# A nanobody against a plant nuclear transport protein

The surface this nanobody covers spans one face of the target's N-terminal helix, the edge of a short helix, and a strand with the loop that leads into it. The target is a predicted nuclear transport protein, or one domain of it, from the flowering plant group Pentapetalae. Every complex here is a model, and every binding outcome is a prediction drawn from those models, not a measurement.

Target sequence: MEEQAEMVGRAFVDHYYHLFDTERASLSSLYQPTSMLSFEGQKIFGVDDITSKLNQLPFDQCKHLISTIDSQPSSPTGGIVVFVSGSLQLPGEEHHLRFSQMFHLIPTPQGSFFLQNDIFRLNYG

Starting nanobody: EVQLVESGGGLVQAGESLRLSCAASGSLLRVSSAGWYRQPPGKQREGVAAIPLFGGPTYAESVKGRFAISKANAKNTVYLQMNSLRPEDTAVYYCKVERGRRSYWGQGTQVTVSS

This is the structural model for those sequences.
Amino acid sequence: MEEQAEMVGRAFVDHYYHLFDTERASLSSLYQPTSMLSFEGQKIFGVDDITSKLNQLPFDQCKHLISTIDSQPSSPTGGIVVFVSGSLQLPGEEHHLRFSQMFHLIPTPQGSFFLQNDIFRLNYG
Amino acid sequence: EVQLVESGGGLVQAGESLRLSCAASGSLLRVSSAGWYRQPPGKQREGVAAIPLFGGPTYAESVKGRFAISKANAKNTVYLQMNSLRPEDTAVYYCKVERGRRSYWGQGTQVTVSS
């Protein structure tokens, strides 16, 4: 159970940030109508609003550099909490921005996972 | 060594339904993506349905609305529900499971749809 949570969490982090950094519009496929994003304290609900927020961020051509990934089962029913720390590199910037992000993945009836909760923070110090 | 065993194929009449099963050895499916492919007579193998680890299932246009893929992770089994079957659905159907860089295939099960 814990080993599977770590495997799923690592796979998700690789997938999520690859899409974010290269094909951000495709992130919509990971969310559902019940999903919620907290971005720097702003709460956003649902696939369309979350996707719109993410596409409007001034992170064009950004690169997420992942430092740590922590994964835990959130319940016996198969949910997984993933906590990420790392740096965000923007074009033309020598100084990386530090960030933390939490994902809560929930099993779908079809046997996949979707992103139920998403919390993102820039860590200014 | 991971083995995938398909079952549920057979001969059916057009318009009928069939449910394919793909039993996986071990506890592989919860951490894997899965898919169904088919090889019609005299043609190359083509994708039919896929269920990624993250997000919802995808389907070939020719089967959308008629076929449904799912993974029963507790039973370590992948299913393909095939409704409203047509003669052009005749093929050997293969289960595929992917985890990381590794892919696993079943032996195939024959589906024949008569008019």
């Amino acid at each position: 159970m814990e080993e599977q949570a770590e495997m799923v969490g690592r796979a998700f982090v690789d997938h999520y940030y690859h899409l974010f950094d290269t094909e951000r519009a495709s992130l919509s496929s990971l969310y559902q109508p019940t999903s919620m994003l907290s971005f720097e304290g702003q709460k956003i609900f649902g696939v369309d609003d979350i996707t719109s927020k993410l596409n409007q961020l001034p992170f064009d051509q950004c690169k997420h550099l992942i430092s740590t990934i922590d994964s835990q089962p959130s319940s016996p029913t198969g949910g997984i909490v993933v906590f990420v720390s790392g740096s965000l590199q923007l074009p033309g910037e020598e100084h990386h921005l530090r960030f933390s992000q939490m994902f809560h993945l929930i099993p779908t009836p079809q046997g996949s996972f979707f992103l139920q909760n998403d919390i993102f923070r820039l860590n200014y110090g | 060594e991971v083995q995938l065993v398909e079952s549920g194929g057979g001969l059916v009449q057009a318009g009928e339904s069939l449910r394919l099963s793909c039993a996986a050895s071990g506890s592989l499916l919860r951490v894997s993506s899965a898919g169904w492919y088919r090889q019609p007579p005299g043609k190359q193998r083509e994708g039919v349905a896929a269920i990624p680890l993250f997000g919802g299932p995808t389907y070939a246009e020719s089967v959308k609305g008629r076929f449904a893929i799912s993974k029963a992770n507790a039973k370590n089994t992948v299913y393909l529900q095939m409704n409203s079957l047509r003669p052009e659905d005749t093929a050997v159907y293969y289960c595929k499971v992917e985890r990381g860089r590794r892919s696993y295939w079943g032996q195939g099960t024959q589906v024949t749809v008569s008019s």

Residues are numbered sequentially along each chain, without an antibody numbering scheme. All substitutions are in the binder, and each mutant is built on and compared with the baseline, the best design so far.

## CDR2 and the neighbouring loops

What does P57S do in CDR2?

Predicted binding is essentially unchanged, and the starting design remains the baseline. Pro57 rests against the target's Gln110, whereas serine makes no lasting contact, so this interaction appears dispensable.

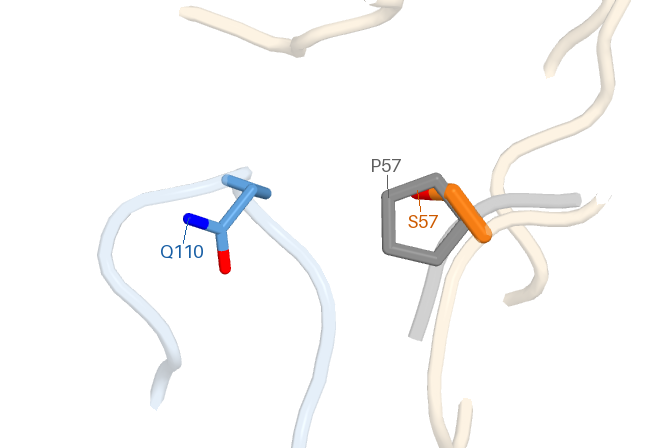
P57S beside the target's Gln110, with the old side chain in gray, the new one in orange and target residues in blue. Each close-up shows one of several predicted models, with close polar atoms joined by dashes; the description keeps to bonds found in a majority of the models.

How do R30S, I51Y and P57N fare together?

The modelled interface deteriorates sharply, and the mutant cannot be placed with confidence. In the baseline, Arg30 of CDR1 touches the target's Gln4 and hydrogen-bonds to its Gly78 backbone, while Ile51 and Pro57 meet the target's loop at Gln110. A bulky tyrosine may crowd that loop, but no single substitution can be blamed.

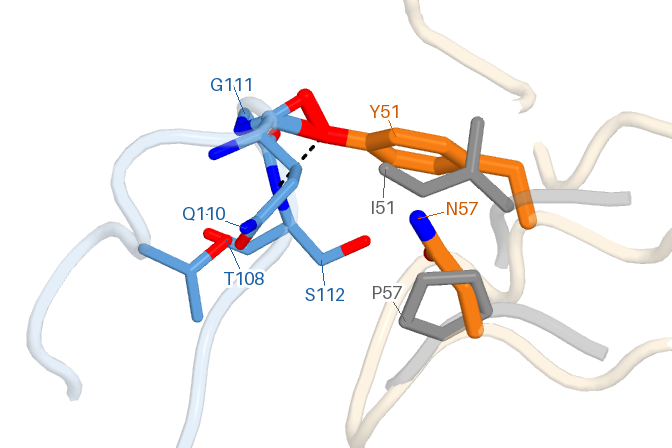
I51Y and P57N near the target's Gln110, Gly111 and Ser112.

What happens with R30F, L53T and E98K, one in each CDR?

The modelled interface improves, and this mutant becomes the baseline. Phe30 trades the arginine's contacts for one with the target's Met7. Thr53 keeps the backbone hydrogen bond to the target's Phe113 but loses leucine's packing there, and position 98 has no steady contact before or after. The binder's Leu29 also gains the target's Val8, while its Val31 and Pro57 lose contacts. The source of the gain is unclear.

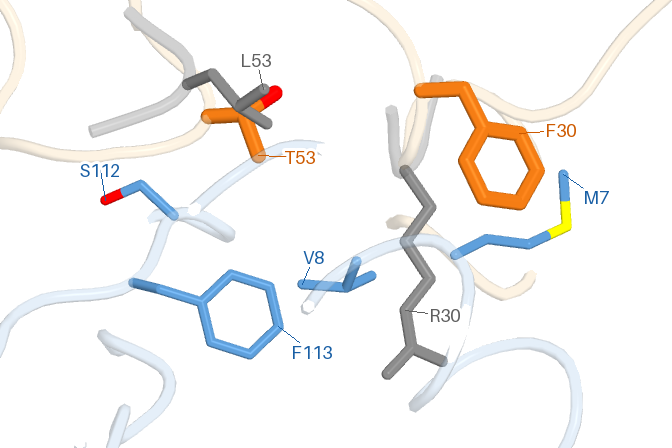
R30F and L53T by the target's Met7, Val8 and Phe113, with the old binder laid onto the new pose.

## CDR2 between helix and strand

What is the effect of F54L, at the tip of CDR2?

It is predicted to diminish binding greatly, leaving no reliable pose. Phe54 lies against the target's Val8, Ala11, Phe12, His15 and Phe113, a largely nonpolar pocket between helix and strand. Leucine is hydrophobic too, but probably lacks the reach and flat face to fill it.

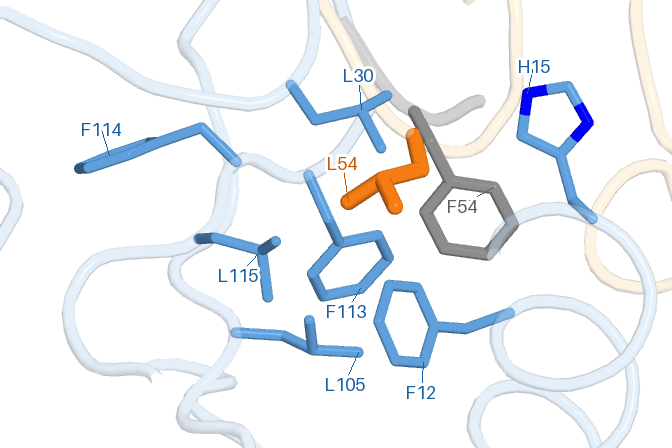
F54L among the target's Phe12, His15 and Phe113.

What about I51D, G55T and G56A in combination?

Predicted binding is severely reduced, and the model settles on no clear arrangement. Baseline Ile51 touches the target's Gln110 and Ser112, Gly55 hydrogen-bonds through its backbone to the target's Ser112 and Phe113, and Gly56 grazes the target's Ser29. A branched threonine could disturb those backbone bonds, though it is not tested alone.

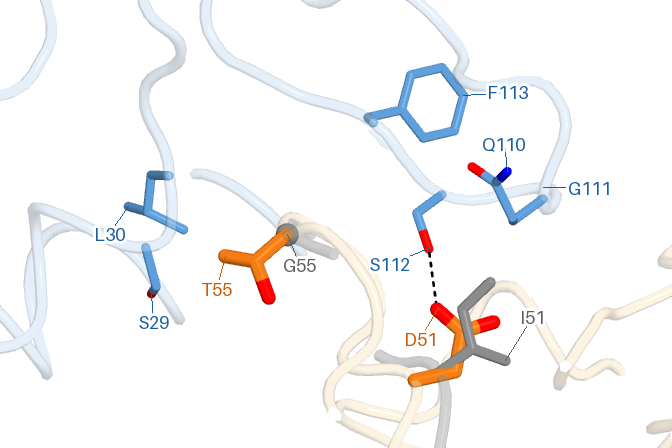
G55T and I51D near the target's Ser29, Gln110, Ser112 and Phe113.

And I51D by itself?

The modelled interface deteriorates, though less drastically. Aspartate replaces isoleucine's packing with a hydrogen bond to the target's Ser112. The binder's Pro52 and Lys71 also bond to that serine, while Gly55 lets go of it. The new polar contacts seem not to repay the lost packing and the cost of shielding a charge from water.

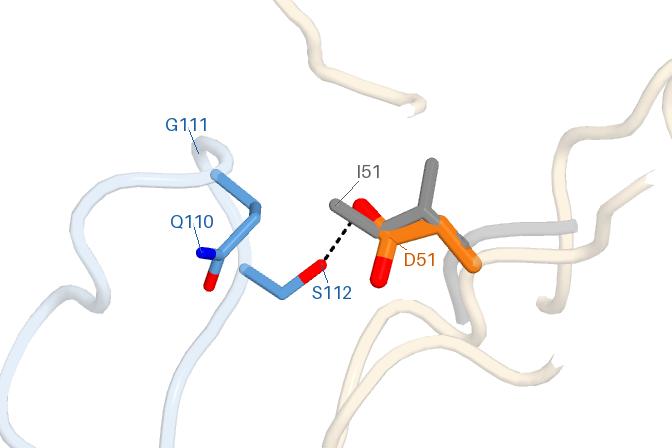
I51D next to the target's Gln110, Gly111 and Ser112.

Where do I51Y, F54N and G56A lead?

Predicted binding is greatly reduced, with no trustworthy complex. Small, polar asparagine replaces the ring in the target's pocket, while tyrosine adds bulk by the target's Gln110 and alanine adds a methyl near its Ser29. Given F54L, losing the ring may be explanation enough.

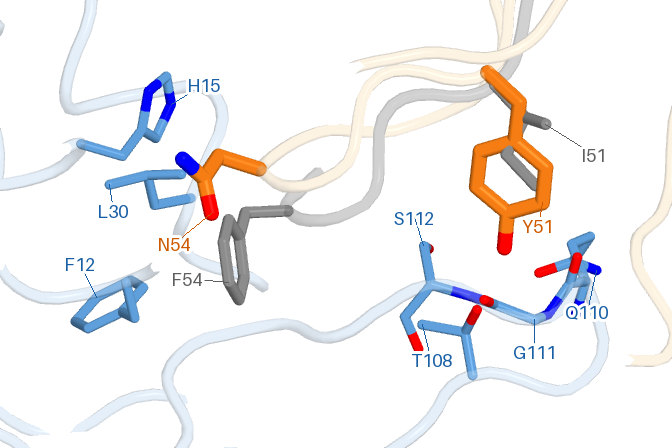
F54N and I51Y near the target's Phe12, His15 and Gln110, with the mutant laid onto the baseline pose.

How does CDR2 respond to I51L, P52D and G56D?

The modelled interface deteriorates so far that the pose is uncertain. Leucine reshapes the side chain against the target's Gln110, and aspartates replace residues that only brush the target's Ser112 and Ser29. Two new charges and the loss of a rigid proline might unsettle the loop, even with Phe54 present.

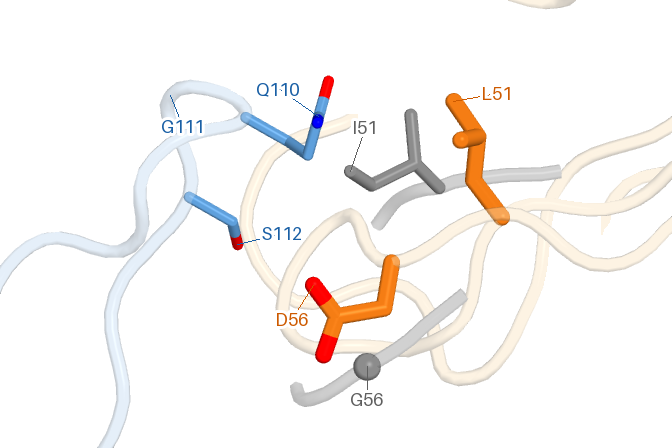
I51L and G56D by the target's Gln110, Gly111 and Ser112.

## CDR1 and the tip of CDR2

What does L29P do in CDR1?

Predicted binding stays about level, so the baseline stands. Leu29 reaches the target's Gln4, Val8 and Phe113, while proline keeps only Val8. The extra reach apparently contributes little.

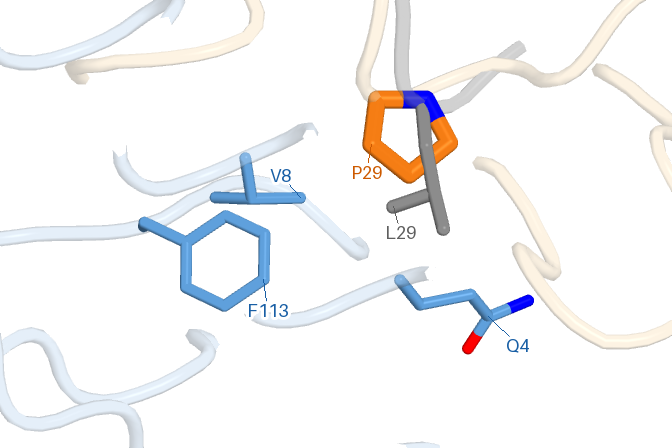
L29P facing the target's Gln4, Val8 and Phe113.

What comes of F54Y, which adds one hydroxyl group?

This substitution is predicted to diminish binding strongly. The ring still contacts the target's Ala11, Phe12, His15 and Phe113, and tyrosine makes hydrogen bonds to the backbone of the target's Val8 and Phe12. Helix backbone groups usually have partners already, so these bonds may offer little return for burying a hydroxyl in a snug pocket.

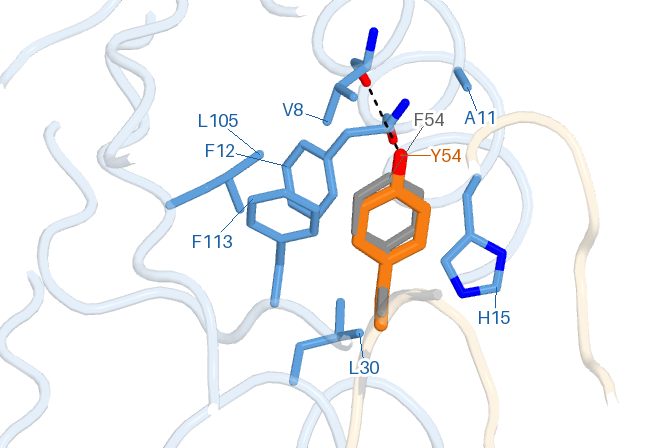
F54Y among the target's Val8, Ala11, Phe12, His15 and Phe113.

How do L29N, T53N and F54R perform?

Predicted binding is reduced by a wide margin, and no dependable pose emerges. Asparagines replace Leu29, by the target's Val8, and Thr53, whose backbone pairs with the target's Phe113. Charged arginine is the likeliest problem, as it seems a poor match for the nonpolar pocket.

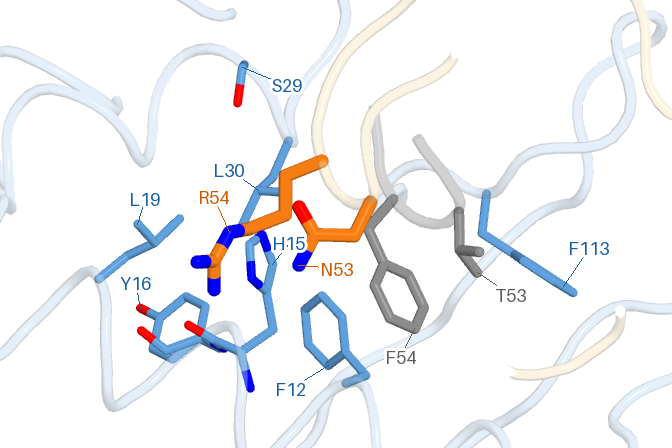
F54R and T53N near the target's Phe12, His15 and Phe113, with the mutant overlaid on the baseline pose.

What follows from F30L, I51R and G55D?

The modelled interface deteriorates badly, leaving the binder's position in doubt. Leucine shrinks the side chain at the target's Met7, while charges replace Ile51 by the target's Gln110 and Gly55 against its strand. Either charge could be disruptive, but their effects cannot be separated.

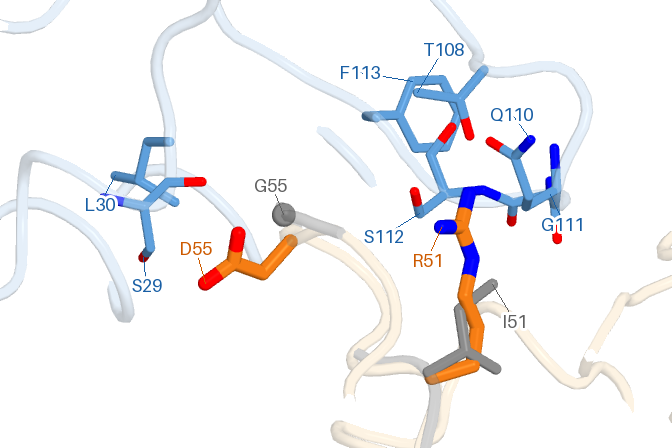
G55D and I51R near the target's Gln110, Ser112 and Phe113, with the mutant overlaid on the baseline pose.

What about L29H, T53Q and G56A?

Predicted binding is roughly unchanged, and the baseline is kept. His29 only skims the target's Gln4 and Val8, Gln53 preserves the backbone bond to its Phe113, and Ala56 brushes its Ser29 as glycine does. The binder's Phe30, Ile51 and Pro57 pick up contacts that may offset the looser fit at 29. G56A is tolerated here, so it probably does not explain the earlier losses.

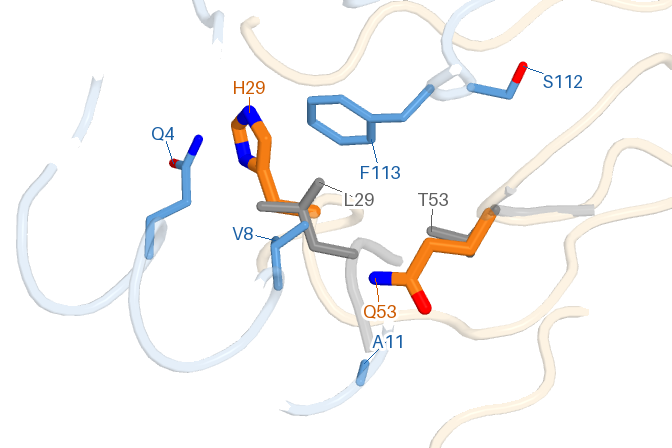
L29H and T53Q beside the target's Gln4, Val8 and Phe113.

How does F54Q fare?

Predicted binding is steeply reduced, with no convincing placement. A flexible, polar amide presumably cannot replace the ring's broad contact with the target's Phe12, His15 and Phe113.

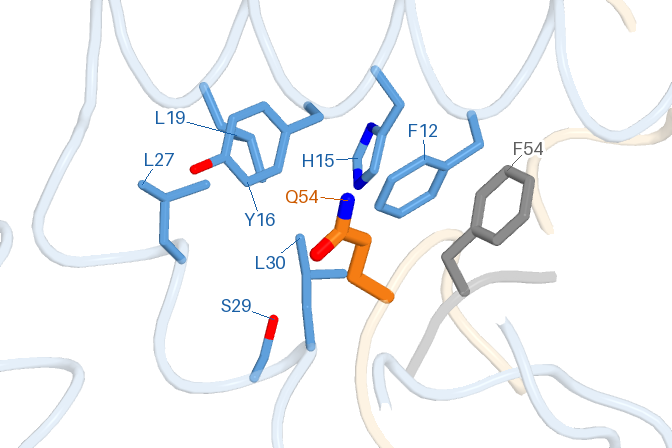
F54Q near the target's Phe12, His15 and Leu30, with the mutant laid onto the baseline pose.

What does G55I do?

It is predicted to diminish binding drastically, and the pose becomes unreliable. Gly55 brings the binder's backbone within hydrogen-bonding distance of the target's Ser112 and Phe113. Isoleucine may be too bulky or unable to adopt glycine's backbone angles, which would also fit the threonine and aspartate mutants.

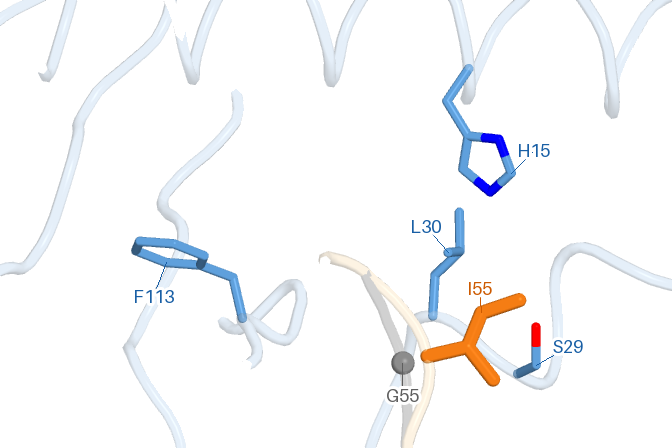
G55I near the target's Ser29, Leu30 and Phe113.

## The helix edge and the flanks of CDR2

What happens when F30R restores the starting residue?

The modelled interface improves, giving a new baseline that retains L53T and E98K. Arginine lies against the target's Met7 just as phenylalanine does, so the contacts do not explain the gain. It does suggest that Phe30 was not the reason for the earlier improvement.

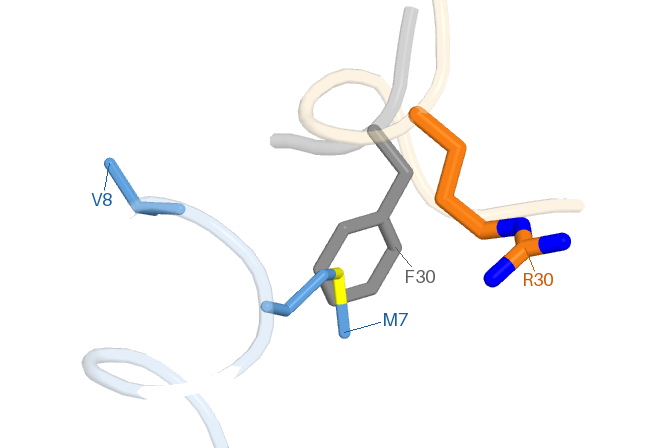
F30R beside the target's Met7 and Val8.

How do S27V, F54W and G56S work out?

Predicted binding is heavily reduced, and the complex cannot be modelled confidently. Ser27 and Gly56 make only glancing contact with the target's Met7 and Ser29, respectively. Suspicion therefore falls on tryptophan, which may be too large for the pocket, although it is not isolated.

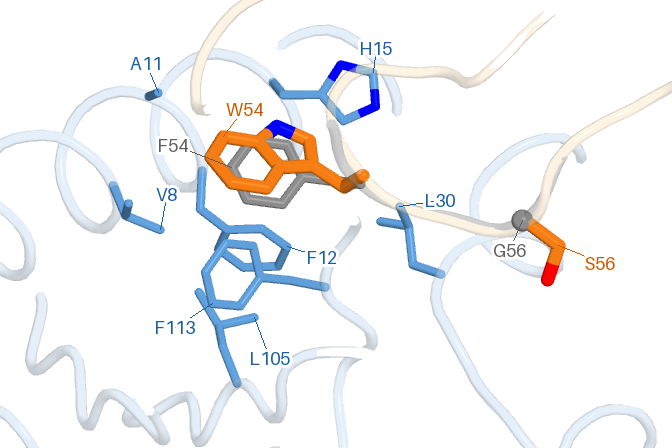
F54W and G56S with the target's Val8, Phe12, His15 and Phe113, the mutant laid onto the baseline pose.

What do R30S, T53L and G56P do together?

The trio is predicted to boost binding and is carried forward as the baseline. Ser30 scarcely reaches the target's Met7, but Leu53 regains packing against its Phe113 and Pro56 settles against its Ser29. The binder's Pro52 gains a backbone hydrogen bond to the target's Ser112 as Ile51 loses contact there. Added packing and a stiffer loop are plausible causes, though the credit belongs to the set.

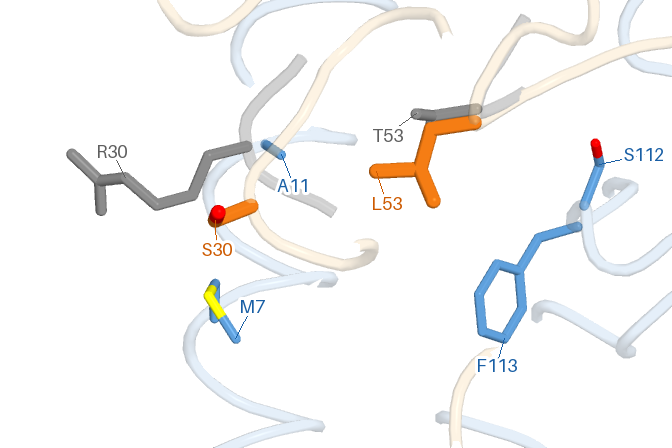
T53L and R30S near the target's Met7, Ala11 and Phe113.

What is the result of L29Q, L53I and F54S?

The modelled interface deteriorates markedly, and the pose shifts. Gln29 hydrogen-bonds to the target's Gln4, and Ile53 moves onto the target's Ala11, Phe12 and His15, previously covered by Phe54. Ser54 touches the target's Phe12 and bonds to its His15 and Phe113, while the binder's Pro52 and Ser70 lose contacts. This rearrangement seems unable to replace the ring.

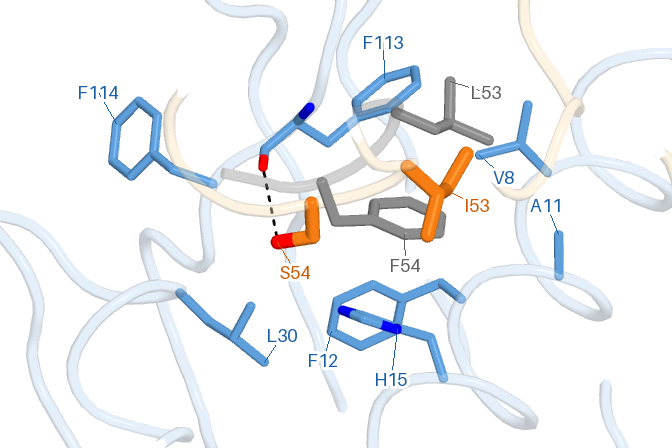
F54S and L53I among the target's Ala11, Phe12, His15 and Phe113.

## The whole interface

The best design is the baseline established by R30S, T53L and G56P. It differs from the start by R30S, G56P and E98K, its predicted binding is greatly improved, and its interface is modelled with confidence.

Final nanobody: EVQLVESGGGLVQAGESLRLSCAASGSLLSVSSAGWYRQPPGKQREGVAAIPLFGPPTYAESVKGRFAISKANAKNTVYLQMNSLRPEDTAVYYCKVKRGRRSYWGQGTQVTVSS

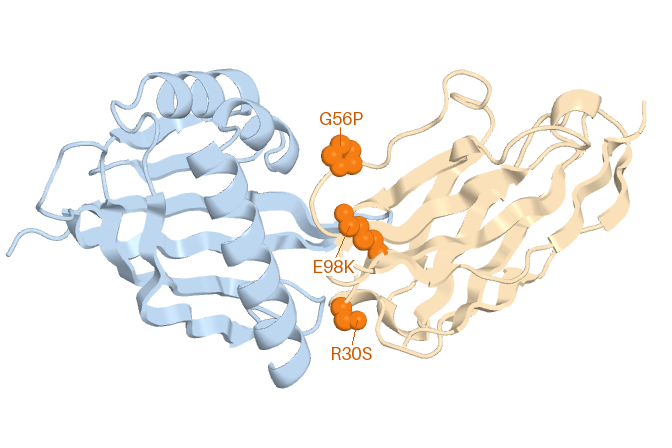
The final complex, with the target in pale blue, the binder in pale orange and side chains that differ from the start as orange spheres.

The predictions favor phenylalanine at binder position 54, filling the pocket formed by the target's Val8, Ala11, Phe12, His15 and Phe113. They also favor glycine at 55, whose backbone joins that of 53 in pairing with the target's strand. Every mutant altering 54 or 55 fares far worse, even with a change as small as one hydroxyl.

Around this core, the models prefer isoleucine at 51 against the target's Gln110, with the binder's framework residues Ser70, Lys71 and Asn73 holding the target's Gln110 and Gly111. Leucine at 53 and proline at 56 add packing in the best combination, while binder positions 29, 30, 53 and 57 accept varied side chains. The changes to avoid are charge or bulk at 51 and 55, and trading close nonpolar contact for extra hydrogen bonds.